# A nanobody against a carboxymuconolactone decarboxylase family protein

The target is a carboxymuconolactone decarboxylase family protein from an Alphaproteobacteria bacterium.

Target sequence: MNRWLLTKLLEWGKTQIGDVNMDYAYHLRDVAPSRLWRFSMIKVVEGNRKFTPADAYHTAGMAAAMVEDCGPCVQIHVNLALKDGVGADVLRALAARQLDKVPPHVALAFRYGEAVSRGEMADDMRDAIRKLWGEKGLIELAFVIATARFYPGLKRGLGFAHTCERVVVNDRVTPTAKVA

Starting nanobody, numbered sequentially along the chain: QVQLVESGGGSVQAGGSLRLSCAASGNILDFFAMGWFRQGPGKEREGVASILPKVGLTYYTDSVKGRFTISQDNAKNTIYLQMNSLKPEDTAMYFCAGTKDPRTSTYYASDMAYWGRGTQVTVSS

Backbone model:
């Protein structure tokens, strides 16, 4: 794959997800360009949001990124949530894990994203999600959690991991809660 | 067309209790979210408490946490708001509201599609 074209792909990607650390992606461009090309297909695997509200959807992915302790990943989920119309106050509360300050369907999506990412029992949460959004909604949340966890795992394997200590929401720096 | 009818409002001394009822003319389990909003004199309508009838999850605004309890009775297609330790600041018109759209936020009054006519609650000092 042409290195110049892959550079243009990465630069375009930054316009979509914001100014976050992408050093690992530029490393792949230089060392394993076919891997970078295939990596770009993760968004195709994730699919489109159709059956869940934007706030629950992005919350599930954000929770997964927080469990994985990936600062840039959490920032990407926050940026995409803002573009999809999720309220900044909700995102700040989620970053601080103040689940009593968000709508109950959002709190449910957060706890589900946490439980799945930790490999914990989630049966009651899956049942609740099915009742709210159906099996298709559950699948949608499961996929966004799975794809959210791909990036931190790859980064750790390559030695490009960054911890999650804070996130920026509409130009306000918010400390992130450490998910134990 | 589903109608929401509030009852149980009235006047009470500070520290007292009231229980509001909201009867739906249809199945409350068809709602994604139902809840209570209130509007005090010269103030904008604000959310008080909400419930997701299909799953029983609840939310309360900070000013009523520990004092108010939202609940549901599926057989009667009714939600309730038990209001304890009432304060003069709780004086307002209380509205039952809901939405059936599972893909919208339920954070603001503008997210709600169904509204009752309201019931007055007055708390004297």
């Amino acid at each position: 794959m042409n290195r110049w074209l892959l550079t243009k792909l990465l630069e375009w990607g930054k316009t979509q997800i914001g100014d976050v650390n992408m050093d690992y992606a530029y490393h792949l461009r230089d060392v394993a360009p076919s891997r970078l090309w295939r990596f770009s297909m993760i968004k195709v695997v994730e699919g489109n949001r159709k059956f869940t509200p934007a706030d629950a959807y992005h919350t599930a992915g954000m929770a997964a990124a927080m469990v994985e302790d990936c600062g840039p990943c959490v920032q990407i989920h926050v940026n995409l949530a803002l573009k999809d119309g999720v309220g900044a106050d909700v995102l700040r509360a989620l970053a601080a894990r103040q689940l009593d300050k968000v709508p109950p369907h959002v709190a449910l999506a957060f706890r589900y994203g946490e439980a799945v990412s930790r490999g914990e029992m989630a049966d009651d949460m899956r049942d609740a999600i099915r009742k709210l959004w159906g099996e298709k909604g559950l699948i949608e949340l499961a996929f966004v959690i799975a794809t959210a966890r791909f990036y931190p795992g790859l980064k750790r394997g390559l030695g490009f991991a960054h911890t999650c200590e804070r996130v920026v929401v509409n130009d306000r720096v918010t400390p992130t809660a450490k998910v134990a | 067309q589903v109608q929401l009818v509030e009852s149980g409002g009235g006047s009470v001394q500070a520290g007292g209790s009231l229980r509001l009822s909201c009867a739906a003319s249809g199945n409350i389990l068809d709602f994604f979210a139902m809840g209570w909003f209130r509007q005090g004199p010269g103030k904008e309508r604000e959310g008080v408490a909400s419930i997701l009838p299909k799953v029983g999850l609840t939310y309360y605004t900070d000013s009523v946490k520990g004092r108010f309890t939202i609940s549901q009775d599926n057989a009667k297609n009714t939600i309730y708001l038990q209001m304890n330790s009432l304060k003069p600041e709780d004086t307002a018109m209380y509205f039952c509201a809901g939405t059936k759209d599972p893909r919208t936020s339920t954070y603001y009054a503008s997210d709600m599609a169904y509204w009752g006519r309201g019931t007055q609650v007055t708390v004297s000092s």

All structures and binding effects here are computed, not measured.

## CDR2 and CDR3 around the target's P104 and H105

The first design combines L52S and Y59V in CDR2. L52 packs against the target's P104, H105 and L132, and Y59 against its K101, V102 and P104. The prediction flags a possible large loss of affinity. No reliable pose emerges, perhaps because both substitutions remove nonpolar bulk around the same proline.

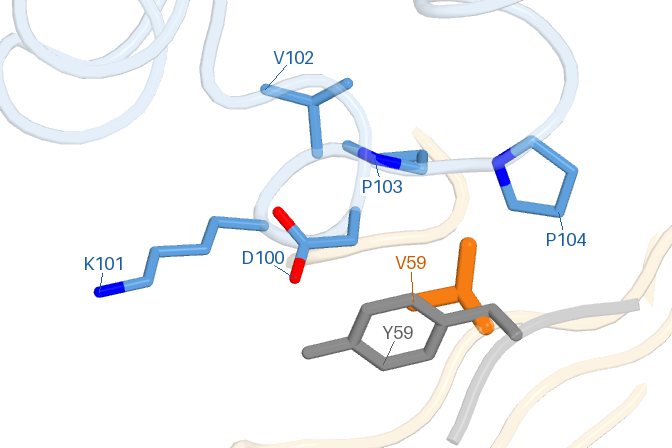
Y59V beside target D100 to P104, with the old side chain gray, the new one orange and target residues blue. Throughout, dashed lines are the polar contacts of just the one model drawn; only those that persist from model to model count as bonds in the text.

Next come T104S and T106S in CDR3. T104 grazes the target's P53 and H105, and T106 its P103 and H105. For this binder, the pair is predicted to help binding, and it becomes the incumbent. S104 remains peripheral, while S106 packs on target P104 and H105 and hydrogen-bonds to the histidine. Shedding a methyl may let the hydroxyl approach, though neither substitution is tested alone.

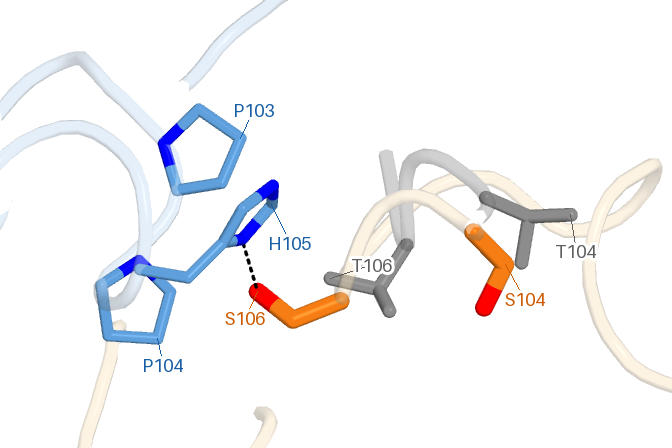
T106S and T104S near target P103, P104 and H105.

S104V and S106T put branched side chains at both positions, replacing the peripheral serine and the one bonded to target H105. If they go ahead, the incumbent is expected to remain the better binder. T106 still packs on H105 but loses the hydrogen bond and the contact with target P104, while V104 stays marginal. Either branch could be responsible.

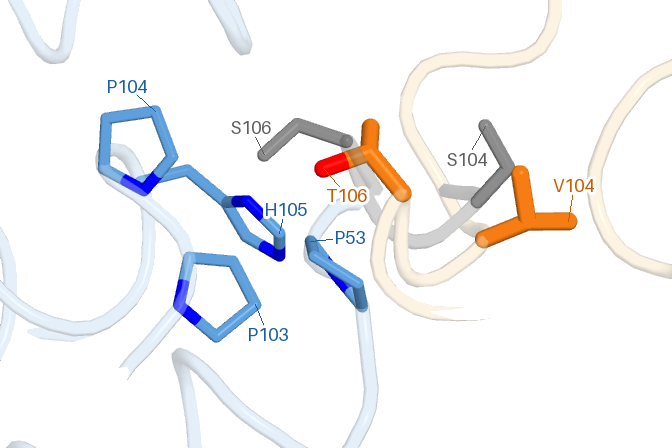
S106T and S104V with target P53, P103, P104 and H105.

Y107V shrinks a CDR3 residue that rests on the target's P103. This flags a possible gain in predicted affinity and is carried forward. Valine packs on the same proline, so the contacts do not explain the gain, though the aromatic ring appears dispensable.

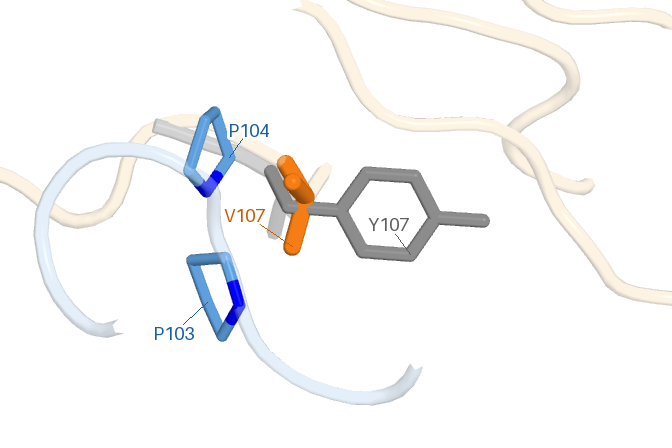
Y107V beside target P103 and P104.

L52A and S104T alter the leucine lying across target P104, H105 and L132 and the serine skimming target P53 and H105. The pair is predicted to hinder binding severely, and no trustworthy pose results. Since the starting design docks with T104, I suspect the lost leucine packing.

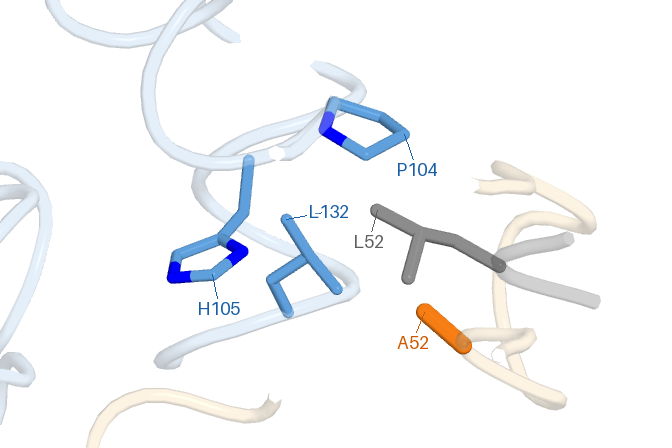
L52A with target P104, H105 and L132.

S106L replaces the serine that packs against and hydrogen-bonds to target H105. The incumbent is predicted to be the far better binder. Leucine touches target P103 instead, the binder's K54 loses target K131, and the binder's D62 approaches the like-charged target D100. A bulky side chain with no hydroxyl seems to disturb the fit well beyond its own site.

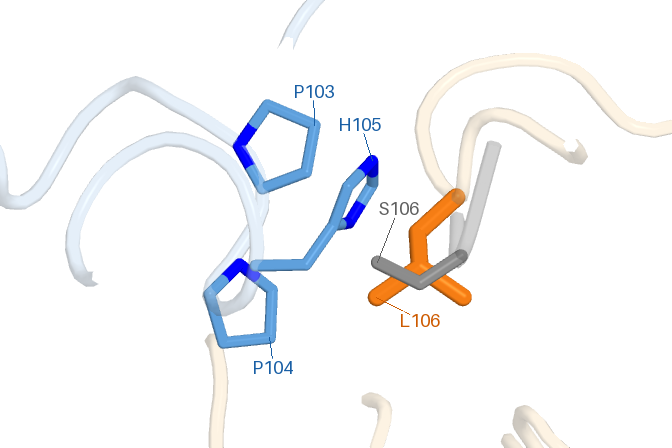
S106L near target P103, P104 and H105.

## CDR3 along the target's R49 to D55 and H105

S105A removes a hydroxyl from a serine in light contact with target D55, P103 and H105. The calculation flags a possible affinity loss, so serine stays. Alanine still brushes D55 and H105, but it cannot form the hydrogen bond to that aspartate seen in the starting design, which may be the cost.

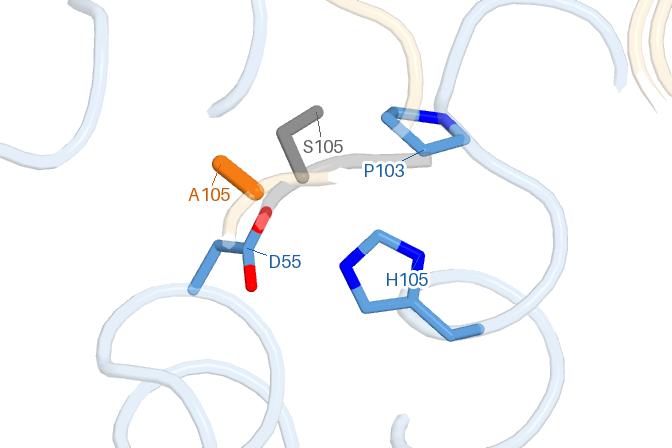
S105A with target D55, P103 and H105.

T99V and R103L come together. T99 has no consistent target contact, while R103 packs on the target's K50 and lies near its positively charged R49. The pair is predicted to help binding and becomes the incumbent. L103 packs on target F51 and T52, the binder's Y108 gains contact with target P103, and V99 still makes no steady contact. Exchanging charge repulsion for nonpolar packing is a plausible reason, but V99 could contribute by shaping the loop.

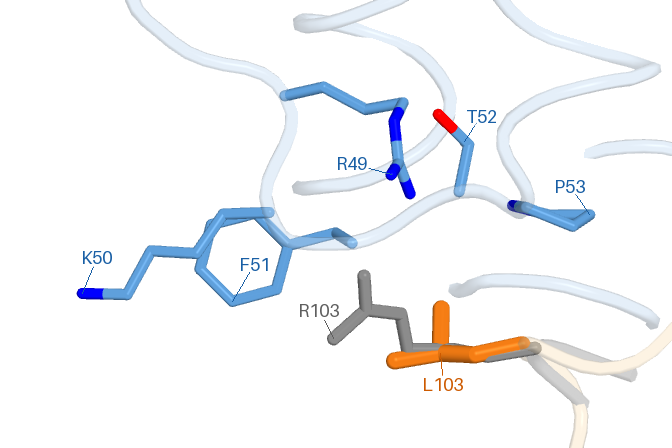
R103L alongside target R49 to P53.

S104V and S106T return on this new background, where S104 skims target P53 and H105 and S106 bonds to H105. With them in place, modelled binding falls below the incumbent's. The hydrogen bond again disappears, and the binder's Y108 leaves target P103, suggesting that branching here unsettles the neighbouring loop.

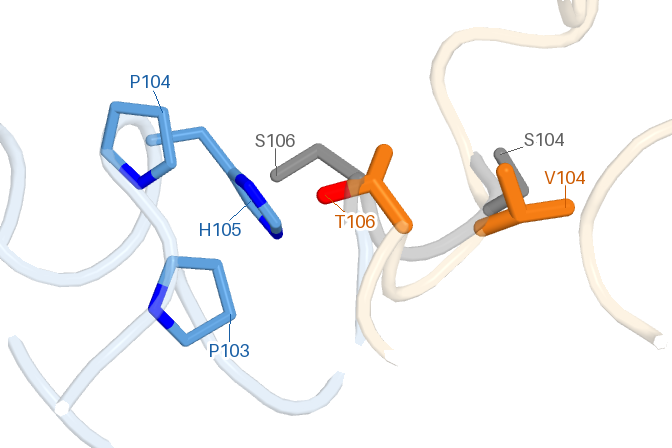
S106T and S104V near target P103, P104 and H105.

## CDR2, CDR3 and the target's helices and P103

V55Y enlarges a CDR2 valine that sits against the target's helical A128, K131 and L132. The prediction flags a possible large affinity loss, with no dependable pose. A compact side chain already covers this patch, and tyrosine probably cannot fit.

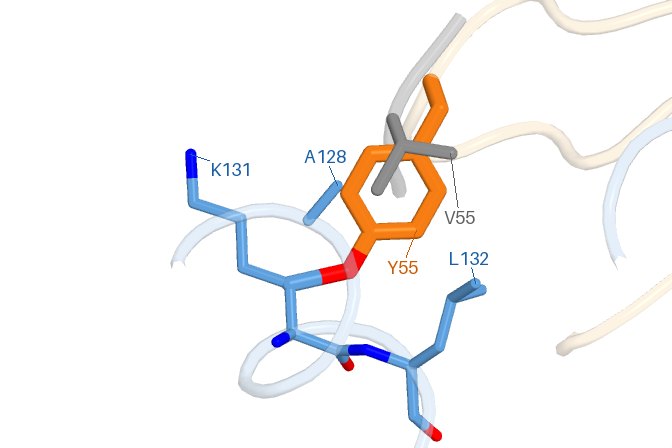
V55Y against target A128, K131 and L132.

L52R and Y108D introduce charges where L52 meets target P104, H105 and L132 and Y108 meets target P103. They are predicted to hinder binding greatly, and the complex cannot be placed with confidence. Burying charge against largely nonpolar surfaces is likely costly, though the two effects cannot be separated.

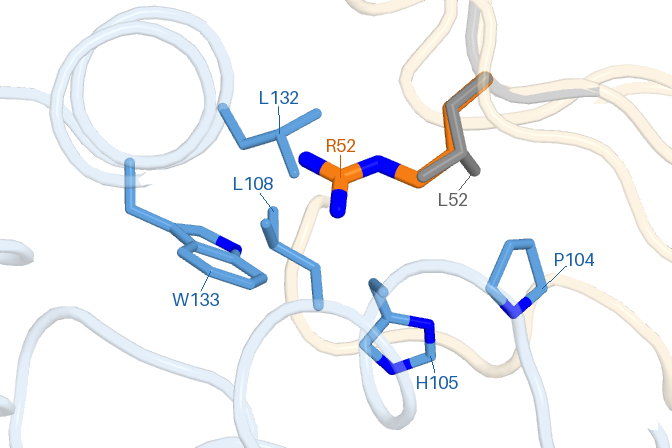
L52R, laid onto the earlier design's pose, with target P104, H105, L108, L132 and W133.

Y108F removes only the hydroxyl from the tyrosine on target P103. The incumbent is expected to bind better and is kept. Phenylalanine holds no lasting target contact, and the binder's S106 stops packing on target H105. The hydroxyl may help position the loop, although no hydrogen bond to the target accounts for this.

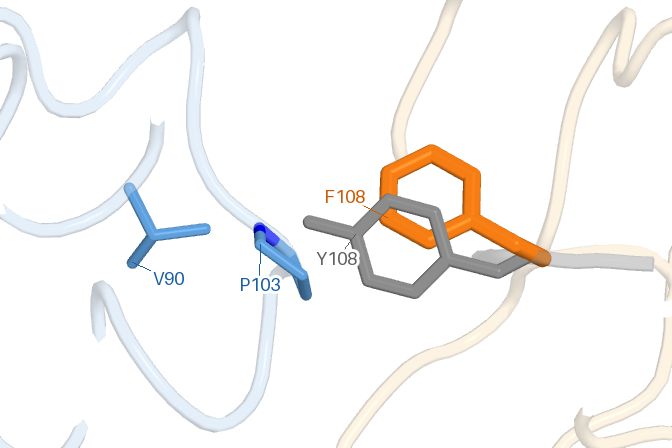
Y108F with target V90 and P103.

## CDR1 and its neighbours at the interface

F32Y in CDR1 is paired with L57F in CDR2. F32 packs on target H105, L132 and W133, and L57 on target L108. The models flag a possible large loss of affinity. Y32 keeps L132 and hydrogen-bonds to W133 but leaves H105, while F57 adds target P104. Elsewhere, the binder's Y59 shifts from target K101 toward P103, S105 loses its bond to target D55, and S106 loses its packing on target H105. The added bulk appears to displace more useful contacts than it creates.

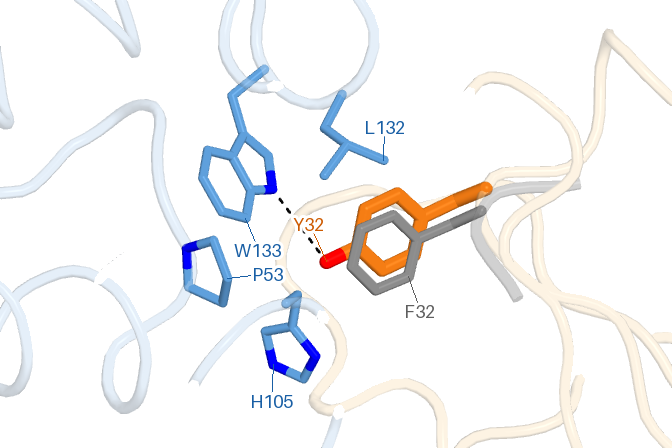
F32Y among target P53, H105, L132 and W133.

F32Y is then combined with S104D, changing the ring on target H105, L132 and W133 and the serine grazing target P53 and H105. This pair is predicted to hinder binding severely and gives no credible pose. Tyrosine is common to both F32Y designs and so is suspect, but the new charge could also matter.

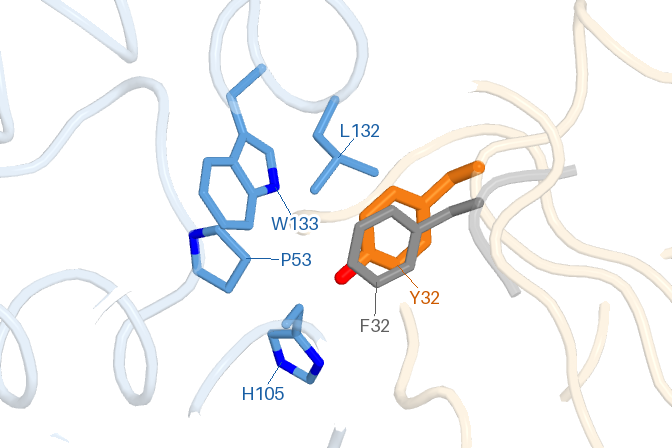
F32Y with target P53, H105, L132 and W133.

## CDR2 and CDR3 by the target's K101 to H105

Y59V, now alone, replaces the ring spanning target K101, V102 and P104. The incumbent is predicted to bind far better. Valine reaches only P104, and the binder's S106 and Y108 lose their packing on target H105 and P103, respectively. Tyrosine's reach seems to steady the wider interface, so this substitution could have sufficed to cause the first design's decline.

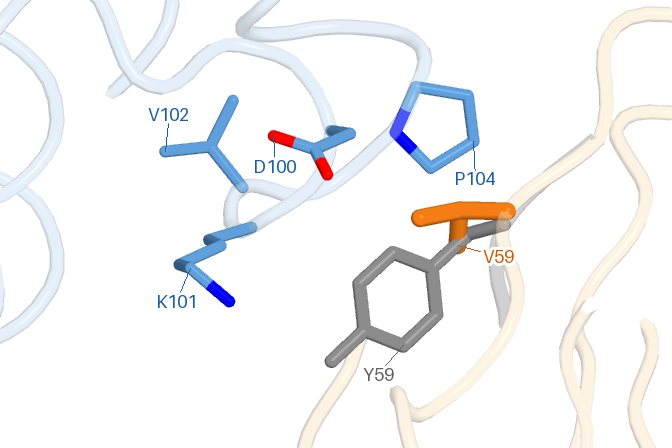
Y59V beside target D100, K101, V102 and P104.

S104V, also alone, changes the serine that skims target P53 and H105. It flags a possible loss of predicted affinity and is not kept. Valine adds only a faint contact with target D55, while the binder's Y108 loses target P103. The effect may run through loop shape, and it means the earlier paired losses cannot be assigned to S106T alone.

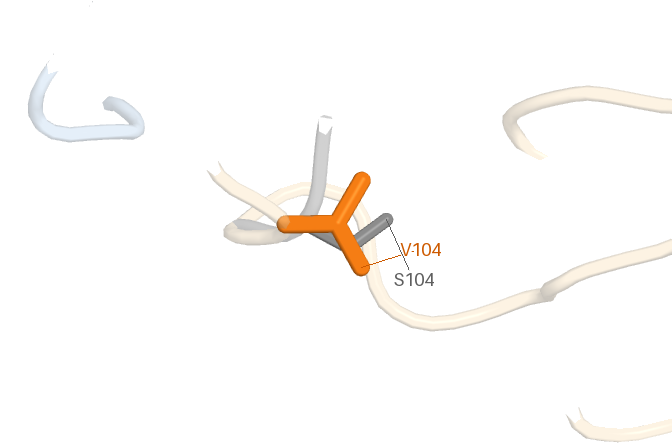
S104V, with no target residue close enough to be drawn.

## What the target wants from a binder

The best design carries T99V, R103L, T104S, T106S and Y107V, all in CDR3. It is predicted to bind far better than the start, with a confidently modelled interface.

Its sequence: QVQLVESGGGSVQAGGSLRLSCAASGNILDFFAMGWFRQGPGKEREGVASILPKVGLTYYTDSVKGRFTISQDNAKNTIYLQMNSLKPEDTAMYFCAGVKDPLSSSVYASDMAYWGRGTQVTVSS

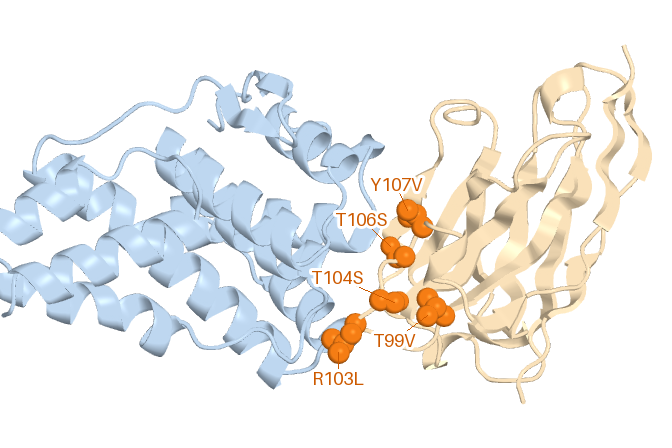
The whole final complex, with the target pale blue, the binder pale orange and the side chains that differ from the start as orange spheres.

The predictions favor keeping a nonpolar core of binder F32, L52, V55, L57 and Y59 over the target's K101 to L108 and A128 to W133. Single substitutions support a compact residue at binder position 55 and a long aromatic at 59. The evidence for F32, L52 and L57 comes only from pairs. The binder's D62 and K65 form salt bridges with target K101 and D100, and its P102 makes a backbone hydrogen bond to target W133, though none of these is varied.

In CDR3, the predictions favor serines at 104, 105 and 106, the latter two bonding to target D55 and H105. They prefer valine at 107 and tyrosine at 108, both on target P103, and leucine at 103 against target F51 and T52, accompanied by V99. They disfavor bulk at binder positions 55 and 106, valine at 59 or 104, and removing the hydroxyl at 105 or 108. More tentatively, they argue against shrinking L52, burying charge in the core and placing a positive side chain near the target's R49.